# Substitutions in a nanobody designed against a BrnT family toxin

The target was a bacterial BrnT family toxin, with the sequence: MECEWNPAKNDSNIAHHGIDFEDARRIFDGLVLERIDDRFDYGEERIIAIGVVDGRELYVVYTMREERRRIISARRVTRYEREAYYQALGG

The starting nanobody, numbered sequentially rather than by an antibody scheme, was: EVQLQASGGGLVQAGGSLRLSCAASGRTSNIYATAWFRQAPGKEREFVTAIIVEGGWSSYTDSVKGRFTISRDNAKNTVYLEMNSLKPEDTAVYYCATVGKERGGMGTSRERYDYWGQGTQVTVSS

Folding the sequences together gives this model.
């Protein structure tokens, strides 16, 4: 499945989180944990995904655009999120 | 100690929708995660999706992402699989399975899961 994004949002994400969406999209090559982001009514369904790339656990928010994932933000997981990820995988 | 009843299968045309249910009984408080697997004729049983009871985290195989949604109704001890935009390649017997809290984890391997329901047939015609 292909990914896409707004380049300006990627630039902002690099500046604020140090994460390039080109790297973040690679979490989808492995096992990811997902849930619907229901913190707000975004007018579209947003999905939170946690996965790993190059030994780094990332927290990625995206939405589906037909057959593509549109990445909205990416950051490193918190300690609690990392622990939850590995607990879900059976340690 | 956990008994699972899968239901909701049927015949549907391509592009259609179905909702499967997996009702759990017995020691349901011990359930850590519930998964759906499917088995097409002549193929091995394969992972489709799973949901963790605590927190509602889920995982999906690539071929169903964006089309299938797993959810849980805590009051009914029931896990649902909403299948939209169905394709002929989704034709299979669908099984639900659970893993207990003592083992934890959800994986894509059928050996990860301790308890299995009877299958429910989904047939998608072109």
């Amino acid at each position: 499945m292909e990914c896409e994004w707004n380049p300006a949002k990627n630039d902002s994400n690099i500046a604020h989180h140090g994460i390039d969406f080109e790297d973040a999209r690679r979490i989808f090559d492995g096992l990811v944990l997902e849930r619907i982001d229901d913190r707000f009514d975004y007018g579209e369904e947003r999905i939170i995904a946690i996965g790993v790339v190059d030994g780094r656990e990332l927290y990625v928010v995206y939405t589906m655009r037909e057959e593509r994932r549109r990445i909205i933000s990416a950051r490193r997981v918190t300690r609690y999120e990392r622990e939850a990820y590995y607990q879900a995988l059976g340690g | 100690e956990v008994q699972l009843q899968a239901s909701g299968g049927g015949l549907v045309q391509a592009g259609g929708s179905l909702r499967l249910s997996c009702a759990a009984s017995g020691r349901t408080s011990n359930i850590y995660a519930t998964a759906w697997f499917r088995q097409a004729p002549g193929k091995e049983r394969e992972f489709v999706t799973a949901i963790i009871v605590e927190g509602g985290w889920s995982s999906y195989t690539d071929s169903v992402k964006g089309r299938f949604t797993i959810s849980r109704d805590n009051a009914k001890n029931t896990v649902y699989l909403e299948m939209n935009s169905l394709k002929p390649e989704d034709t299979a017997v669908y099984y639900c399975a659970t893993v207990g809290k003592e083992r934890g984890g959800m994986g894509t391997s059928r050996e990860r899961y301790d308890y299995w329901g009877q299958g429910t047939q989904v047939t998608v015609s072109s």

All structures and binding effects described here were computed rather than measured, and they could be mistaken.

## Step 1: W57D

With W57D in CDR2, the binder was predicted to form its complex less readily than the parent, the best design so far, which here was the starting sequence. The substitution exchanged a large aromatic side chain for a small, negatively charged one. Neither design had a reliable modelled position on the target, so no particular contact could be blamed. Trp57 was kept.

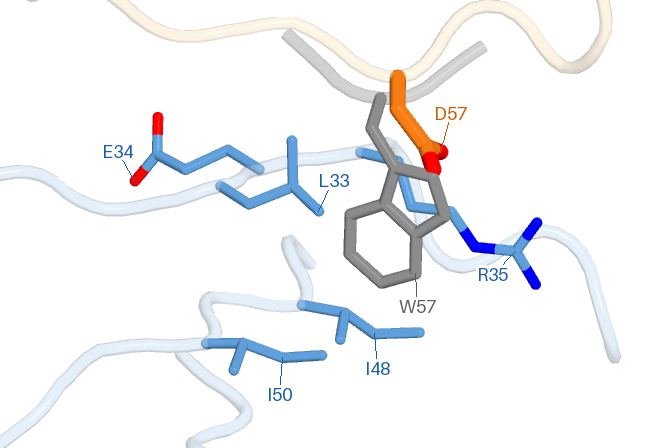
W57D near target Leu33, Glu34, Arg35, Ile48 and Ile50, with the old side chain in gray, the new one in orange and target residues in blue. Here and below, any dashes link polar atoms that lie close in one sampled model; a bond that most other predictions lack is treated as absent in the text.

## Step 2: S58V and S59P

Against the parent, the CDR2 pair S58V and S59P likely lost on binding. Again, neither design could be placed on the target with confidence. Proline restricts the backbone and lacks an amide hydrogen, which can be costly in a strand, but its effect could not be separated from that of valine. Both serines stayed.

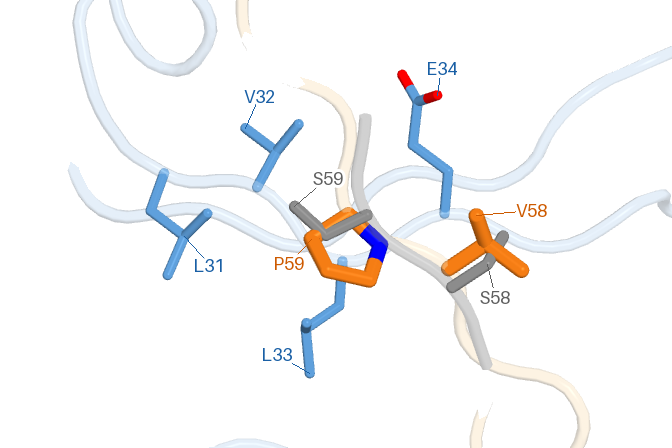
S58V and S59P, shown with target Leu31, Val32, Leu33 and Glu34.

## Step 3: S58Y

After S58Y, the binder was predicted to hold the target far more tightly than the parent did. Where the serine design had no dependable placement, Tyr58 in CDR2 formed a main-chain hydrogen bond with the backbone of target Glu34 and packed against Glu34 and Arg35.

These target residues lie in a strand. An exposed strand edge offers backbone groups for pairing, while the carbon-rich stems of glutamate and arginine offer a surface for an aromatic ring. Tyrosine may have helped to settle the binder against both. This design became the parent.

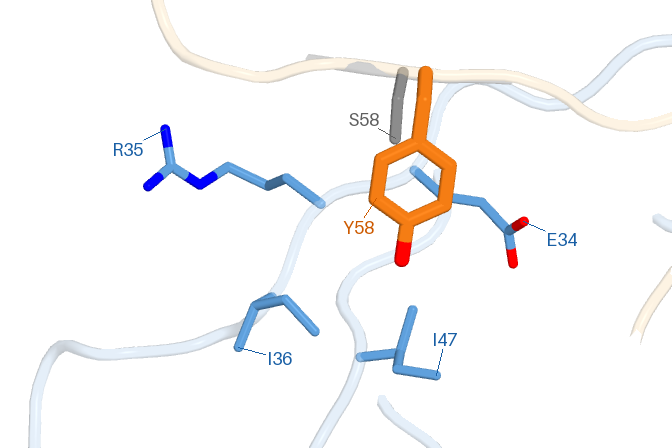
S58Y beside target Glu34, Arg35, Ile36 and Ile47.

## Step 4: G56W

G56W rendered the binder less potent at binding the target in the prediction. Gly56 in CDR2 only grazed target Glu34 and Arg35, and the much larger tryptophan did no more. The contacts therefore did not explain the loss. Glycine can adopt backbone angles that strain other residues, and the loop may have needed that freedom. Gly56 was retained.

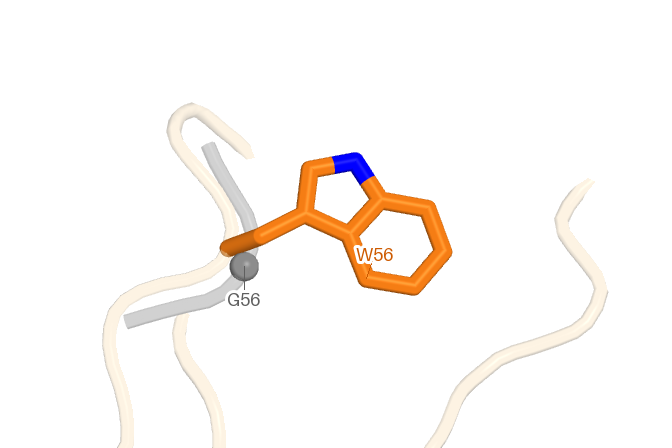
G56W, with no target residue near enough to be drawn.

## Step 5: S59K

With S59K, the complex was expected to form about as readily as the parent's. Ser59 in CDR2 had hydrogen-bonded to the backbone of target Val32, whereas lysine merely brushed Val32 and Leu89. Elsewhere, binder Asp62 lost its salt bridge to target Arg69, and binder Lys65 lost both its packing against target Met1 and its salt bridge to target Glu34.

That so much could disappear without a clear penalty suggested that these contacts contributed little. The parent was unchanged.

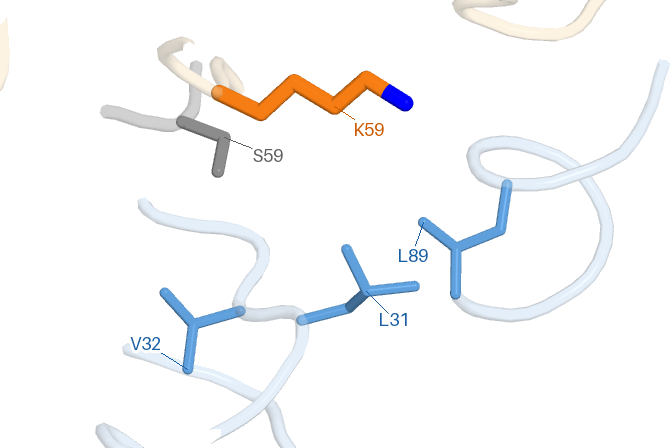
S59K with target Leu31, Val32 and Leu89.

## Step 6: Y58R and M106S

Y58R in CDR2, combined with M106S in CDR3, likely lost to the parent on binding by a wide margin. Arg58 kept the backbone bond to target Glu34 but gave up tyrosine's packing on Glu34 and Arg35. Ser106 preserved methionine's main-chain bond to target Ala88 and added another hydrogen bond to that residue's backbone.

Binder Lys65 gained a bond to the backbone of target Phe28 but left target Met1. The bond from binder Ser59 to target Val32 and the salt bridge from binder Asp62 to target Arg69 also vanished. The new hydrogen bonds evidently did not compensate, although the damage could not be assigned to either substitution alone. Both were discarded.

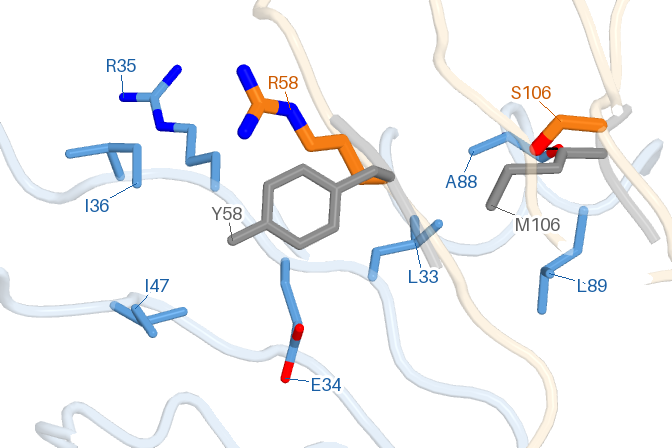
Y58R and M106S among target Leu33, Glu34, Arg35, Ile36, Ile47, Ala88 and Leu89.

## Step 7: Y58A

After Y58A, the modelled binder held the target more loosely than the parent did. Alanine maintained the backbone bond to target Glu34 but no longer packed on Glu34 or Arg35. The Asp62 and Lys65 contacts of the binder were lost too, as they had been without penalty in step 5. This pointed to a contribution from the tyrosine side chain that a methyl group could not supply. Tyr58 stayed.

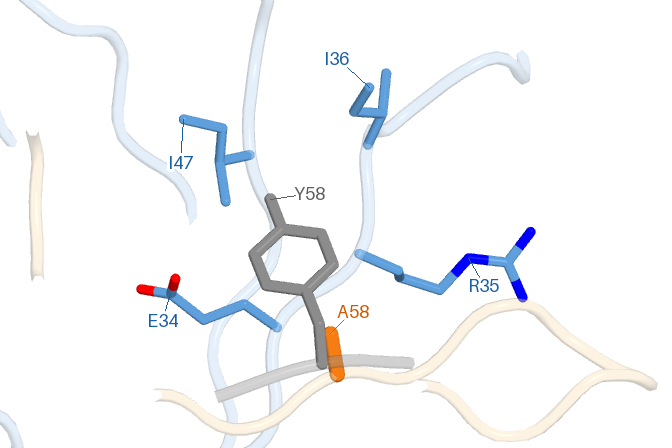
Y58A next to target Glu34, Arg35, Ile36 and Ile47.

## Step 8: Y58D

Y58D rendered the binder neither more nor less potent in predicted binding. Aspartate kept the backbone bond, lost the ring's packing and placed a negative charge near the negative target Glu34.

The contacts did not account for this tie. Unlike the alanine design, this one kept the binder's Asp62 and Lys65 contacts, though their value was doubtful. An aromatic ring was apparently not the only workable choice here, but with no gain the parent kept Tyr58.

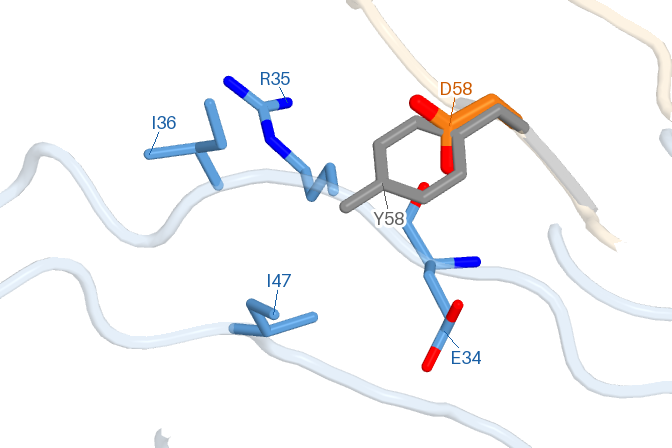
Y58D and the target residues Glu34, Arg35, Ile36 and Ile47.

## Step 9: T108K

When the binder carried T108K in CDR3, its complex was predicted to form less readily. Threonine had made only light contact with target Leu31, and lysine packed against it, while the salt bridge between binder Asp62 and target Arg69 disappeared. More contact did not mean a better design, possibly because confining a flexible, charged side chain beside leucine cost more than it returned. Thr108 was kept.

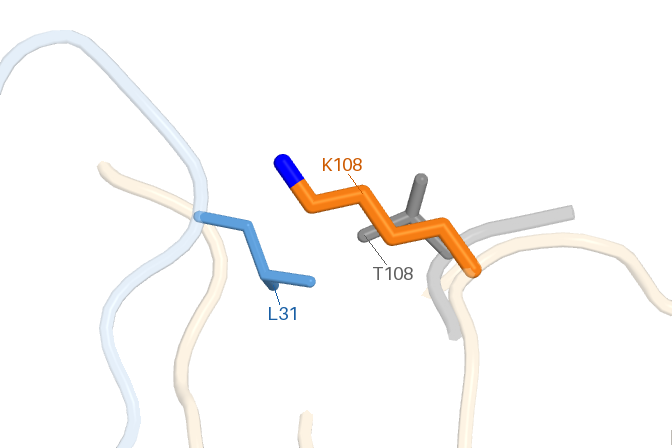
T108K beside target Leu31.

## Step 10: G55D and G105S

Against the parent, G55D in CDR2 together with G105S in CDR3 likely won on binding. Asp55 kept glycine's backbone hydrogen bond to target Arg35, with no new salt bridge. Gly105 had skimmed the target from Gln87 to Gly90, whereas Ser105 hydrogen-bonded to the backbones of Gln87 and Gly90. Binder Gly107 also gained a main-chain bond with target Ala88, and the binder's Asp62 and Lys65 contacts dropped away.

This part of the target is the end of a helix, where carbonyl groups are often free to accept hydrogen bonds from a small donor such as serine. That offered a plausible explanation, but neither substitution was tested alone. Both passed into the new parent.

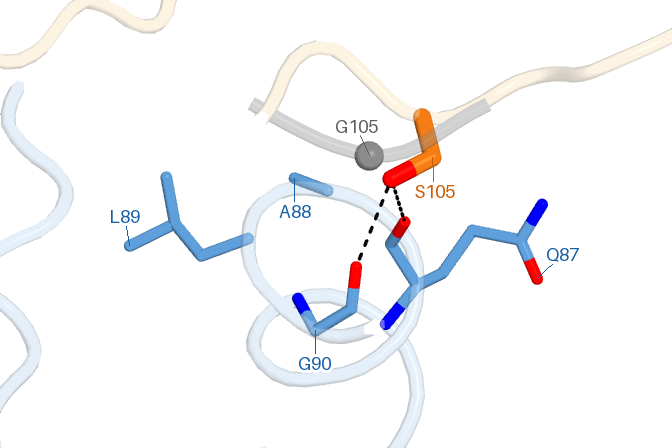
G105S with target Gln87, Ala88, Leu89 and Gly90.

## Step 11: Y58H and S105R

After Y58H and S105R, the binder was expected to hold the target far more loosely than the parent did. His58 reproduced tyrosine's contacts and added a hydrogen bond to the backbone of target Glu34. Arg105 packed on target Gln87 but lost serine's bonds to Gln87 and Gly90, and binder Gly107 lost its bond to target Ala88.

The visible losses were in CDR3, suggesting that arginine fitted the helix end poorly, although histidine could have shared the responsibility. Neither was carried forward.

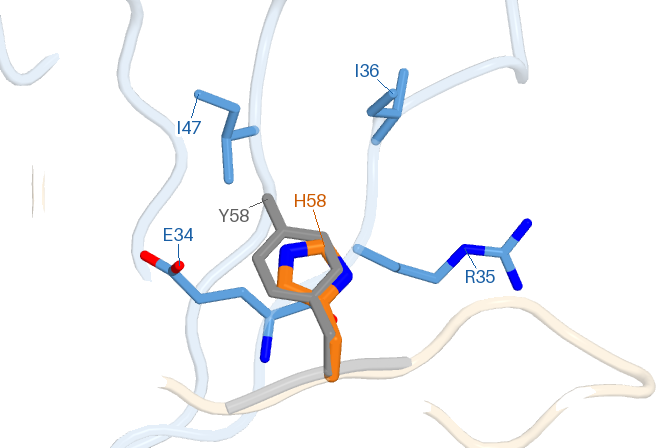
Y58H alongside target Glu34, Arg35, Ile36 and Ile47.

## Step 12: S59R

S59R rendered the binder more potent in predicted binding. Position 59 traded serine's bond to the backbone of target Val32 for packing against target Leu89. CDR3 contacts shifted as well: binder Arg112 gained a hydrogen bond to the backbone of target Gly91, while Ser105 lost its bond to target Gln87, Gly107 its bond to target Ala88, and Thr108 its packing on target Leu31.

Lysine had only brushed Leu89 and brought no gain, so arginine's reach and flat guanidinium group may have mattered more than its charge. That comparison was imperfect because the parents differed. Arg59 was adopted into the parent.

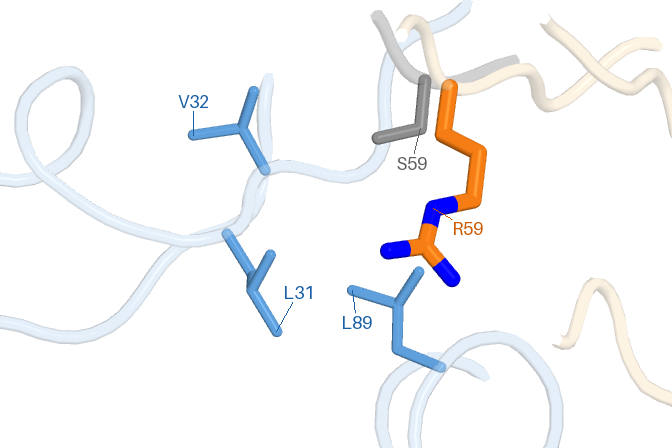
S59R with target Leu31, Val32 and Leu89.

## Step 13: Y58H and S105N

With Y58H and S105N, the complex was predicted to form less readily. Histidine again kept tyrosine's contacts and added a bond to the backbone of target Glu34. Ser105 now lay only lightly against target Gln87, Ala88 and Gly91, whereas asparagine packed on Ala88 and Gly90. Binder Arg112 lost its bond to target Gly91.

Both histidine designs had also enlarged residue 105, so the cause remained ambiguous. The parent stood.

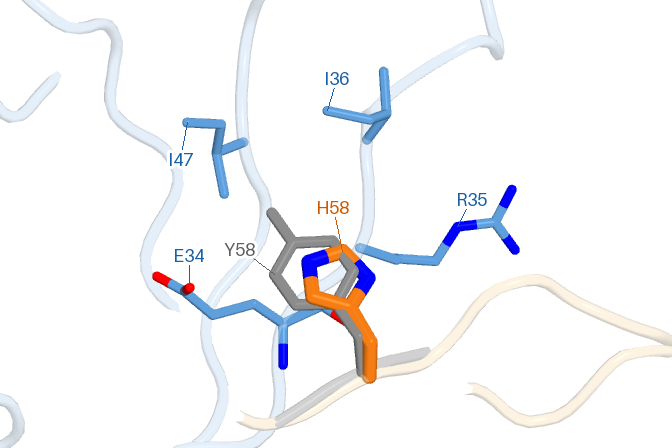
Y58H shown against target Glu34, Arg35, Ile36 and Ile47.

## Step 14: G104A

Against the parent, G104A in CDR3 likely tied on binding. Glycine's backbone hydrogen bond to target Gln87 gave way to a faint contact, and binder Arg112 again lost its bond to target Gly91. Neither bond therefore seemed essential, and a methyl group appeared tolerable here. Gly104 remained.

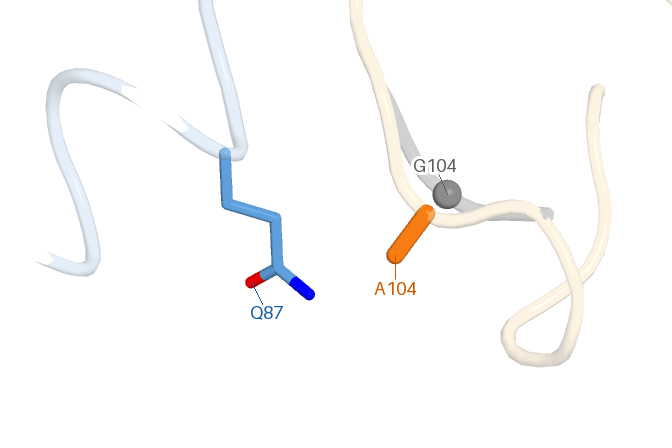
G104A near target Gln87.

## Step 15: M106Q

After M106Q, the modelled binder held the target much more loosely than the parent did. Glutamine kept the main-chain bond to target Ala88 and added packing against it. However, binder Arg59 no longer packed on target Leu89, and the hydrogen bond from binder Arg112 moved from target Gly91 to Gly90.

Glutamine is similar to methionine in length but has a polar tip. Together with the serine result in step 6, this suggested that a nonpolar side chain at 106 supported the surrounding interface, although methionine's direct contacts did not show how. Met106 was kept.

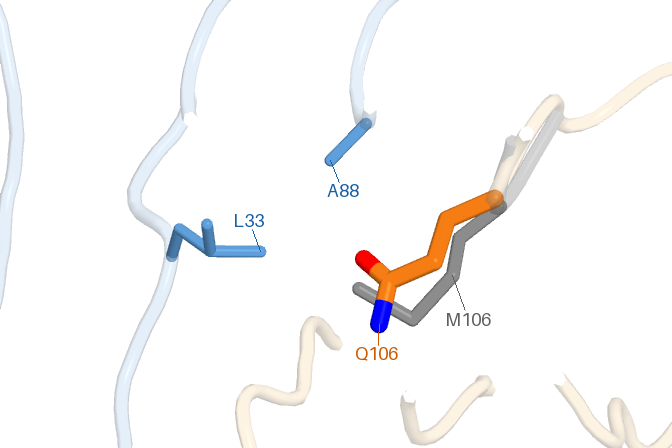
M106Q with target Leu33 and Ala88.

## Step 16: G56N and G104I

G56N and G104I together rendered the binder far less potent in the prediction. Asn56, like glycine, scarcely met target Glu34 and Arg35. Ile104 packed on target Gln87 in place of the backbone bond, and binder Arg112 lost its bond to target Gly91.

Alanine at 104 had shed the same bonds without penalty, so the branched bulk of isoleucine, the loss of Gly56, or both were likelier causes. The pair was rejected.

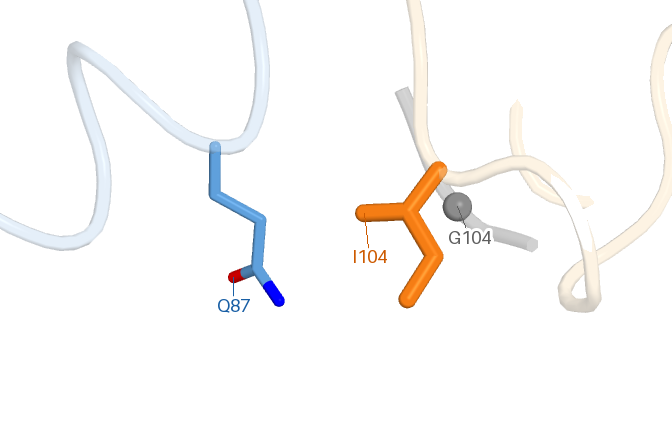
G104I beside target Gln87.

## The final design

The best design came from step 12 and carried G55D, S58Y, S59R and G105S. It had a confidently modelled interface and was predicted to bind far better than the starting nanobody.

Its sequence was: EVQLQASGGGLVQAGGSLRLSCAASGRTSNIYATAWFRQAPGKEREFVTAIIVEDGWYRYTDSVKGRFTISRDNAKNTVYLEMNSLKPEDTAVYYCATVGKERGSMGTSRERYDYWGQGTQVTVSS

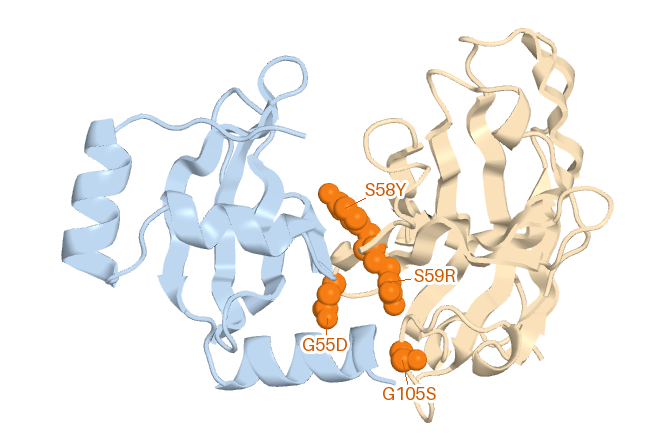
The final complex, with the target in pale blue, the binder in pale orange and the side chains that differ from the start as orange spheres.

## What the predictions favored

The predictions favored a binder that engaged two parts of the target. Along the strand, binder Tyr58 paired with the backbone of Glu34 and packed on Glu34 and Arg35, while Asp55 used its backbone to bond to Arg35. Binder Trp57 covered target Leu33, Glu34, Arg35, Ile48 and Ile50, a largely nonpolar patch suited to a large aromatic side chain. Tyrosine was preferred to serine or alanine at 58, although aspartate matched it.

At the helix and chain end, binder Arg59 packed on Leu89, and Tyr32 of CDR1 packed on Gln87. The backbones of binder Gly104 and Met106 bonded to target Gln87 and Ala88 respectively, and binder Arg112 met target Gly91. Here the predictions favored arginine at 59, methionine at 106 and, more tentatively, small residues at 104 and 105.

They disfavored aspartate at 57, polar replacements at 106, lysine at 108 and the tested replacements of Gly56. Added contacts were an unreliable guide, since several designs gained packing or hydrogen bonds and were still predicted to bind less well.